An arginine stands out in this site on a bacterial acetyltransferase of the GNAT family, sitting between a patch of aromatic side chains and a loop bearing lysines and a glycine. Facing it is a helical minibinder of 63 residues.

The target: MSIQKATINELNSLIELFDSYRVFYHQESNLEGARKFLKDRLVNEDSVVFIAYDEGNPIGFVQLYPSFSSVGMKRSWVLNDLFVNVTARKKGFGEKLIKKAIEYAEDTGAKGILLETGHDNVTAQSLYEKIGFKRESNFFYYFSL

The starting binder: QPTYEELREMLRRAEAQLRAMEAKLASGSVNDGRQAPIHYQDMIAVEDEIYNLKEQIEEIERQ

Folding the sequences together gives this model.
């Protein structure tokens, strides 16, 4: 398995992975929409994507969205999307993708990297804590439009 | 370093959590549309932790 930072050259491989990810969240398959969305992120540099290959086949990705700490005057990252193809699941590839994202954040001088997890998901929380994440204590409020 | 028995217990708990997540996904129990019932990254993390635990247990059992 290899992991590389995606550019526009990886767009075709990402589209199918991203469409499958959206279907898990009960969205209808929309390959054209996925292409436009991902192209815009990559062209505008609005995200950083790492894609994993196993034996030459794209099998998963992680997408980071930029954030900032104003007081720290530093870039931060949000680990917003993580996907592993069903045939590549249960092999530790998700953890490797998370670690790659952390390595990138460290190598580029970011303040840190944030992910969201369900409060009942004790096993997932244990893995994130073993990796080095710490639970934050603030509430997040959302206004729907 | 967890003992063999601690690893077995951790595996039992992780497998139970995965089954509960799969049951929630199958039932379609989404309460208000603002909270996902299951985060995909959490399911992947639980699956990978199960993988890690099984590898550690198998290593001890080969001794």
């Amino acid at each position: 398995m290899s992991i590389q930072k995606a550019t526009i050259n990886e767009l075709n491989s990402l589209i199918e992975l991203f469409d499958s990810y959206r279907v898990f969240y009960h969205q209808e398959s929309n390959l054209e929409g996925a292409r436009k969305f991902l192209k815009d992120r990559l062209v505008n540099e609005d995200s950083v994507v790492f894609i994993a290959y196993d034996e030459g086949n794209p099998i998963g990705f992680v997408q980071l969205y930029p954030s900032f700490s104003s007081v720290g005057m530093k870039r931060s990252w949000v680990l917003n999307d993580l996907f592993v193809n069903v045939t590549a699941r249960k092999k530790g590839f998700g953890e490797k993708l998370i670690k790659k994202a952390i390595e990138y954040a460290e190598d580029t001088g970011a303040k840190g990297i944030l992910l969201e997890t369900g409060h009942d998901n004790v096993t997932a929380q244990s893995l994130y804590e073993k990796i080095g994440f710490k639970r934050e204590s603030n509430f997040f409020y959302y206004f729907s439009l | 370093q967890p003992t063999y028995e601690e690893l077995r217990e951790m595996l039992r708990r992780a497998e139970a959590q995965l089954r509960a997540m799969e049951a929630k996904l199958a039932s379609g129990s989404v309460n208000d549309g603002r909270q996902a019932p299951i985060h995909y990254q959490d399911m992947i993390a639980v699956e990978d932790e199960i993988y890690n635990l099984k590898e550690q247990i198998e290593e001890i059992e080969r001794q």

Nothing here was measured; every structure and every effect on binding is predicted. Each mutant is built on, and compared with, the best binder so far, which we call the working design.

## D48K

Is the D48K mutant likely to gain or lose affinity for the target?

Result: It is predicted to lose a great deal. In the binder's second helix, D48 hydrogen-bonds to the backbone of target G92, G94 and E95, where a loop runs into a helix. Backbone NH groups in such places welcome a carboxylate, and lysine presumably cannot stand in. The mutant cannot be placed reliably on the target, and we keep D48.

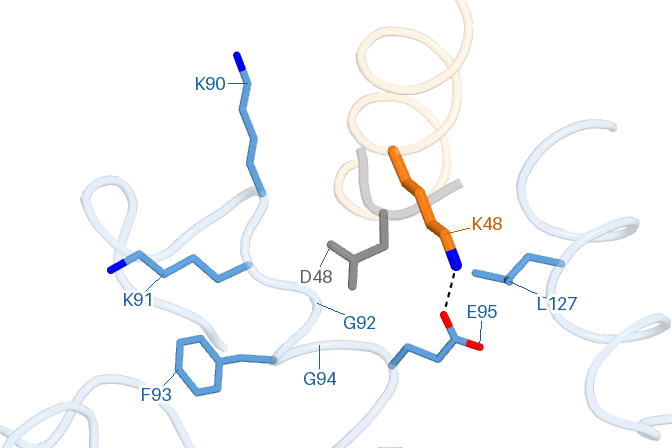
D48K beside target G92, G94 and E95, with the old side chain gray, the new one orange and target residues blue. Only one of the repeated predictions is pictured each time, with dashes for its possible hydrogen bonds; some don't hold up in repeat predictions, and the text doesn't count them.

## A36Q and E47I

What happens to binding when the binder carries A36Q and E47I?

Result: Predicted binding deteriorates sharply. Binder A36 rests against target Y25, while binder E47 forms a salt bridge with target R89 and touches K90. Isoleucine cannot pair with a charge, and glutamine may crowd the tyrosine. With two edits and no trustworthy model of the complex, we cannot divide the blame.

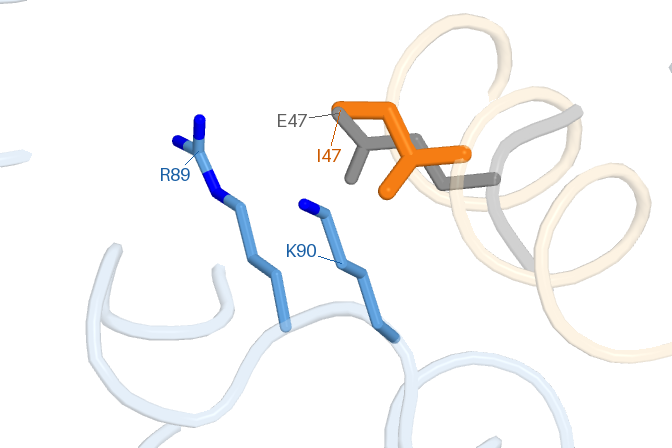
E47I near target R89 and K90.

## V46S

Would V46S be likely to compromise the binder's hold?

Result: Unlikely; the hold is predicted to tighten greatly. Binder V46 lies against target T123 and A124. Serine keeps the T123 contact and hydrogen-bonds to the backbone of A124, suggesting that a small polar group suits this close approach. Elsewhere, binder M21 reaches target N121, and binder E49 bonds to target S126. V46S enters the working design.

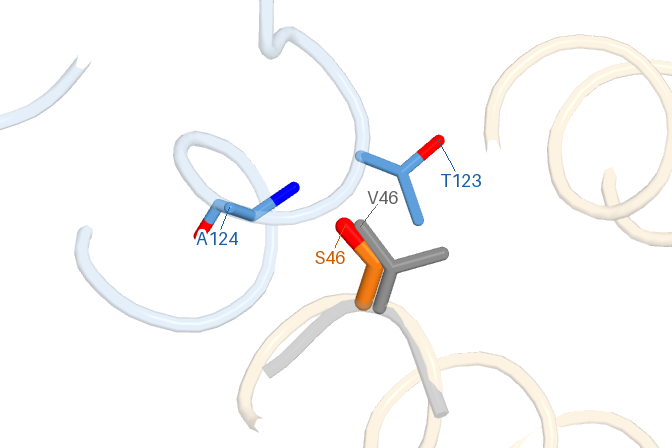
V46S with target T123 and A124.

## I38T and I44Y

Do I38T and I44Y together leave binding unchanged?

Result: No, predicted binding falls steeply. Binder I38 touches target E116 and T117, whereas threonine reaches only T117. At binder position 44, tyrosine keeps target L82 and R89 but exchanges V84 for F83. Meanwhile, binder Y40 loses target F83 and its bond to the V84 backbone. The new ring may displace its neighbor, though either edit could contribute.

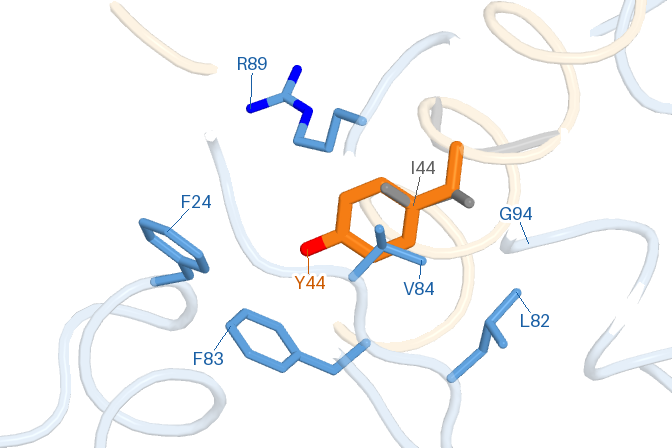
I44Y among target L82, F83, V84 and R89.

## A14L and Y40M

What do A14L and Y40M do to binding?

Result: They are predicted to impair it. In the binder's first helix, A14 sits against target T123, which the larger leucine only grazes. Methionine at binder position 40 stays among target F24, Y25 and F83, but cannot supply tyrosine's hydrogen bond to the V84 backbone. Either loss could matter, and neither edit is kept.

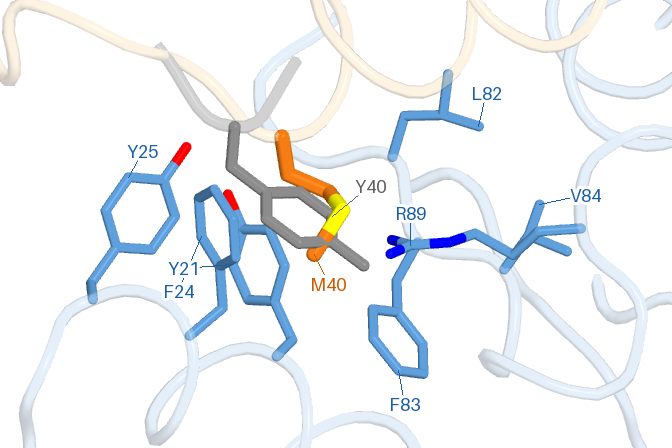
Y40M with target F24, Y25, F83 and V84.

## P37Q and E49Y

Should we expect the mutant with P37Q and E49Y to gain or lose affinity?

Result: It is predicted to gain. Binder P37 offers only a backbone hydrogen bond to target Y25. Glutamine keeps that bond, leans on Y25, and bonds to target D81 and the N80 backbone. At binder position 49, tyrosine gives up a salt bridge with target K130 and a hydrogen bond to S126, and lies along T123, S126 and L127. Either change could explain the gain, and both join V46S in the working design.

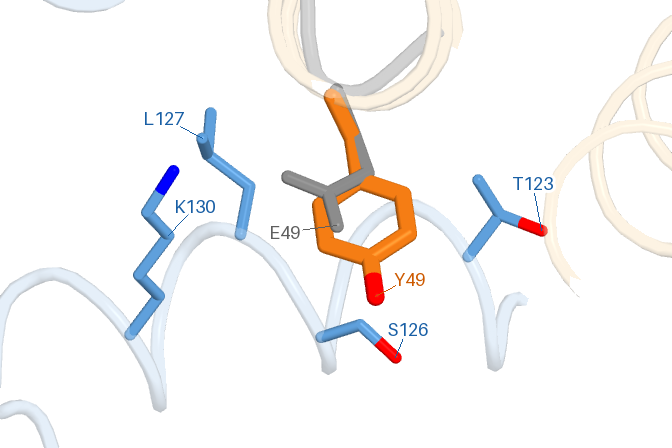
E49Y beside target T123, S126, L127 and K130.

## M21Q and Y49I

How does binding respond to M21Q with Y49I?

Result: It is expected to deteriorate. M21, in the binder's first helix, rests on target N121, which glutamine scarcely reaches. Isoleucine at binder position 49 retains target T123 and L127 but loses S126. Both edits thin the packing, a plausible cause that we cannot assign to just one.

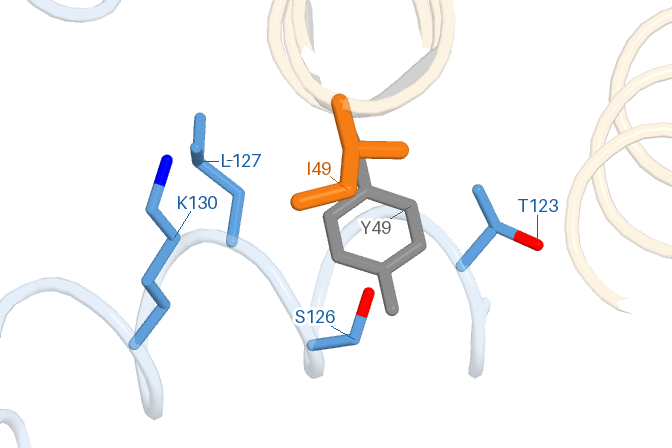
Y49I beside target T123, S126 and L127.

## E47W and Y51Q

Would E47W with Y51Q be likely to loosen the hold?

Result: Yes, the predicted hold is far weaker. Tryptophan at binder position 47 still touches target R89 and K90, but the salt bridge is gone. Binder Y51 covers target K90, K91 and G92, whereas glutamine only brushes K90. Together the edits appear to strip this loop of both a charge partner and a broad packing surface.

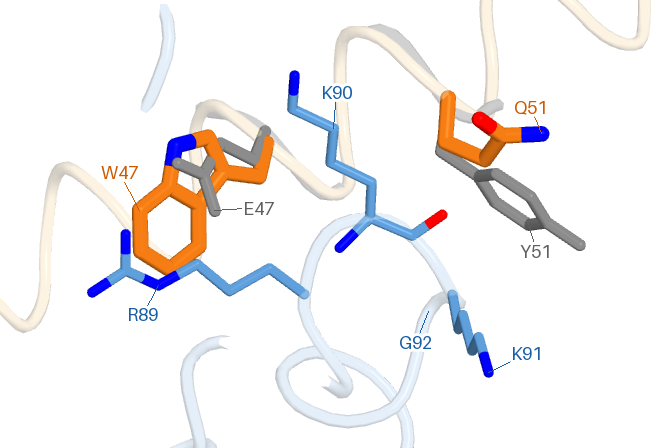
E47W and Y51Q along target R89, K90, K91 and G92.

## I44V

Does I44V leave binding unchanged?

Result: Yes, computed binding is about the same. Binder I44 contacts target L82, F83, V84 and R89. Valine, a carbon smaller, keeps all but F83, so a compact branched side chain seems sufficient. With no clear gain, the working design keeps isoleucine.

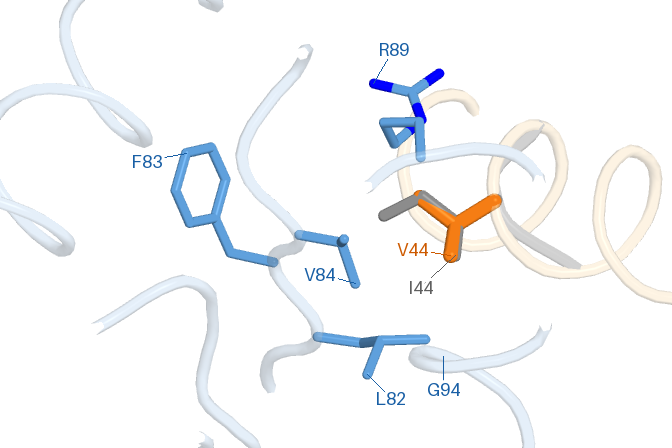
I44V among target L82, F83, V84 and R89.

## Q37D and Y49L

What effect do Q37D and Y49L have on binding?

Result: They impair predicted binding. Binder Q37 hydrogen-bonds to target D81 and the N80 backbone. Aspartate bonds to target Y21 instead and brings its negative charge close to D81. Leucine at binder position 49 touches the same residues as tyrosine did. Repulsion is therefore a plausible explanation, although a cost from losing the ring cannot be excluded.

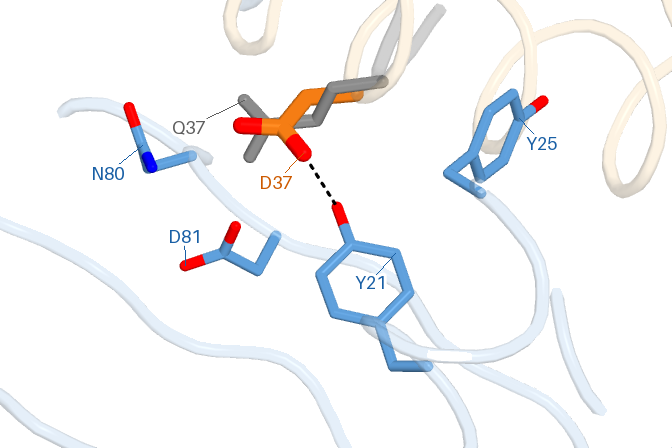
Q37D with target Y21, Y25, N80 and D81.

## M43R

Is affinity likely to rise or fall with M43R?

Result: It is predicted to fall. Binder M43 makes only glancing contact with target R89, but arginine here sets one positive charge beside another. Binder Y40 and I44 also lose their packing against R89. We can infer that repulsion from a marginal position disturbs contacts its neighbors make.

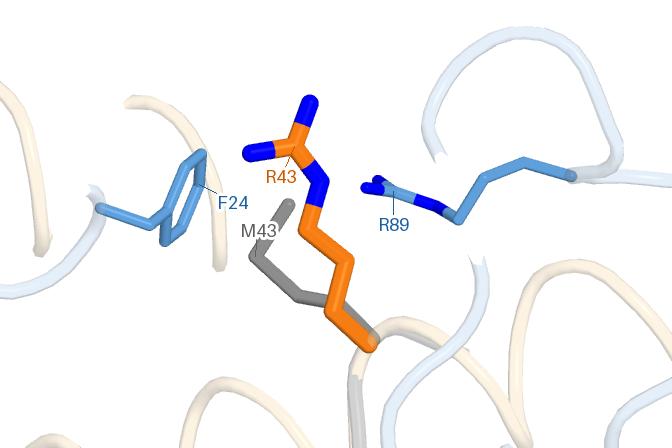
M43R near target F24 and R89.

## I44Y

What happens to binding when I44Y is the only edit to the working design?

Result: Modelled binding deteriorates. Tyrosine touches the same target residues as isoleucine, yet binder Y40 again loses target F83 and its bond to the V84 backbone. Since valine is tolerated and both tyrosine mutants disturb Y40, excess bulk is the likely problem.

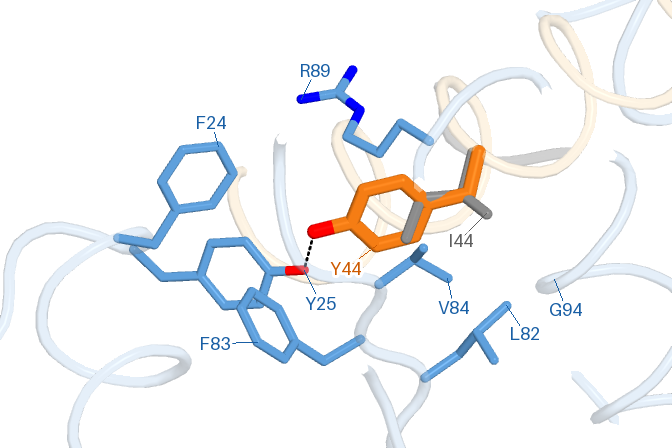
I44Y with target F24, L82, F83, V84 and R89.

## N52H

Would N52H be likely to compromise the hold?

Result: Unlikely; the predicted hold stays about the same. Binder N52 hydrogen-bonds to target E95, and histidine preserves that bond. Its added packing against target E95 and K130 brings no evident benefit, so N52 stays.

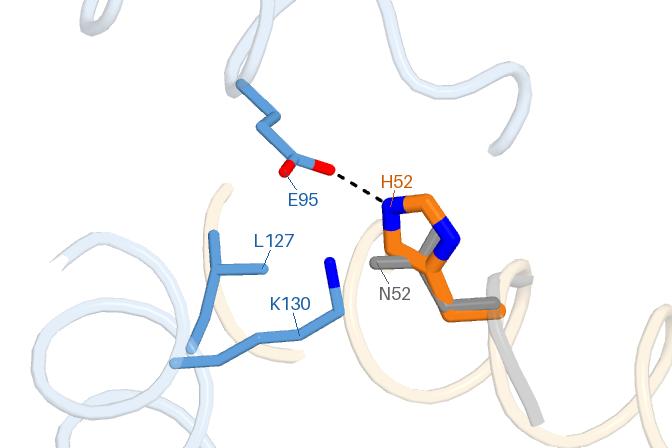
N52H near target E95 and K130.

## Y40E

Is binding unchanged by Y40E?

Result: Yes, it is predicted to stay roughly level. Binder Y40 lies among target F24, Y25 and F83 and hydrogen-bonds to R89 and the V84 backbone. Glutamate gives up F24 and V84, but bonds to target Y25 and forms a salt bridge with R89. These polar contacts may compensate for the missing ring. The working design keeps tyrosine.

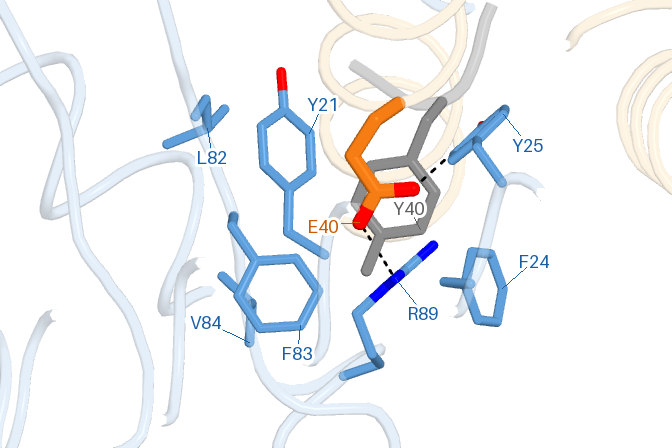
Y40E with target Y21, Y25, F83 and R89.

## I38A and S46Y

What do I38A and S46Y do to binding?

Result: They are predicted to impair it severely, and no dependable bound arrangement emerges. Alanine removes much of the binder side chain that meets target E116 and T117. Tyrosine puts a large ring where binder S46 fits against target T123 and A124. Crowding would agree with serine's advantage over valine, but I38A may contribute too.

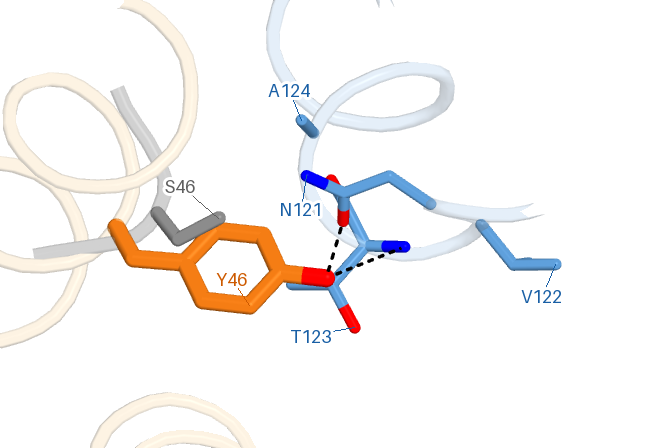
S46Y beside target N121, T123 and A124.

## Q41N

Is the Q41N mutant likely to gain or lose affinity?

Result: Likely neither; predicted affinity holds. Binder Q41 touches target L82 and hydrogen-bonds to Y128 and the E116 backbone. The shorter asparagine bonds to the backbones of target N80 and L82 instead, apparently an even exchange. We keep Q41.

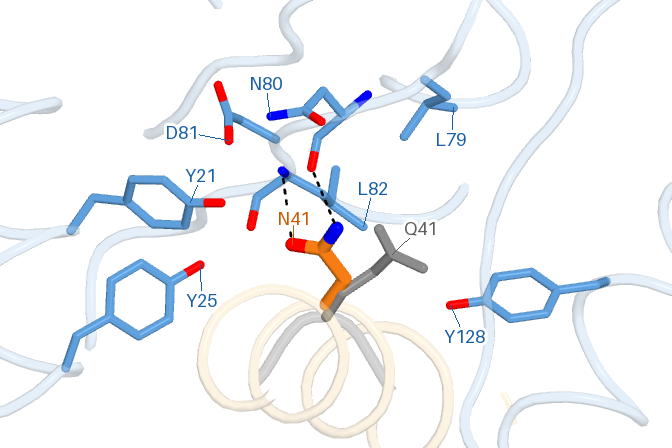
Q41N with target N80, L82 and Y128.

## Q17S

What becomes of binding when the binder carries Q17S?

Result: It is expected to stay about level. From the binder's first helix, Q17 bonds to the backbones of target D120, V122 and T123, and touches N121. Serine keeps only a bond to the T123 side chain. The contacts do not explain why losing so much costs so little. The edit is not carried forward.

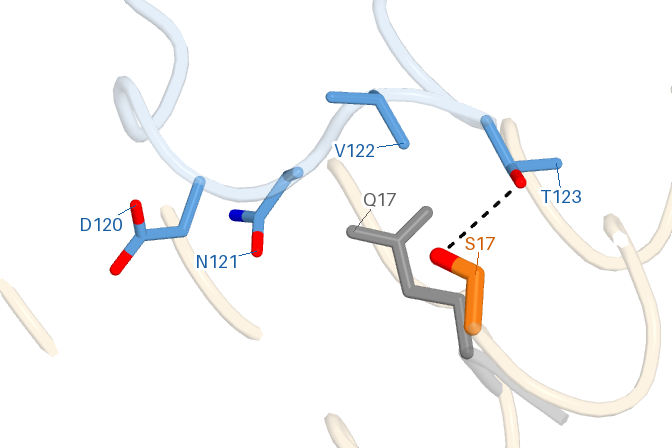
Q17S beside target D120, N121, V122 and T123.

## What the target asks of a binder

The best design overall carries P37Q, V46S and E49Y, and is predicted to bind far better than the start, with a confidently modelled interface.

Its sequence: QPTYEELREMLRRAEAQLRAMEAKLASGSVNDGRQAQIHYQDMIASEDYIYNLKEQIEEIERQ

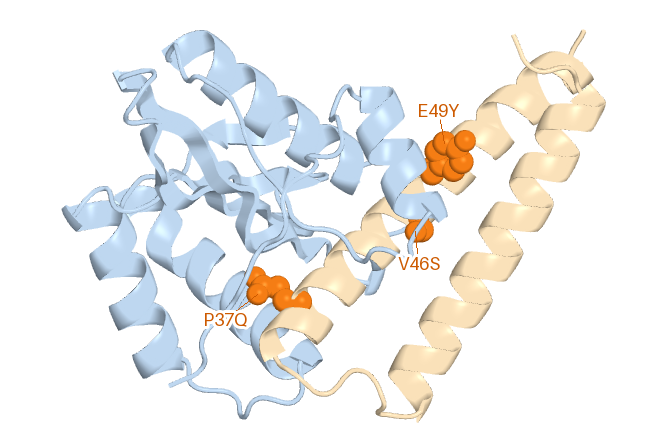
The final complex, with the target pale blue, the binder pale orange and the side chains changed by P37Q, V46S and E49Y as orange spheres.

The binder's second helix carries most of the interface. There the predictions most clearly favor aspartate at 48, facing the backbone of target G92, G94 and E95, and a small polar serine at 46, beside target A124. They also favor a compact hydrophobic side chain, isoleucine or valine, at 44. Binder D42 bonds to target T117, N121 and Y128, but no mutant tests it.

With less certainty, because the edits come in pairs, the predictions favor a neutral hydrogen-bonding side chain at binder position 37 near target D81, glutamate at 47 opposite target R89, and tyrosines at binder positions 49 and 51. There is more freedom at 17, 41 and 52, where the polar replacements tried are tolerated, and at 40, where glutamate serves about as well as tyrosine.

The predictions argue against lysine at binder position 48, positive charge at 43 beside target R89, and a large ring at 44. They probably also count against bulk at 46 and negative charge next to target D81.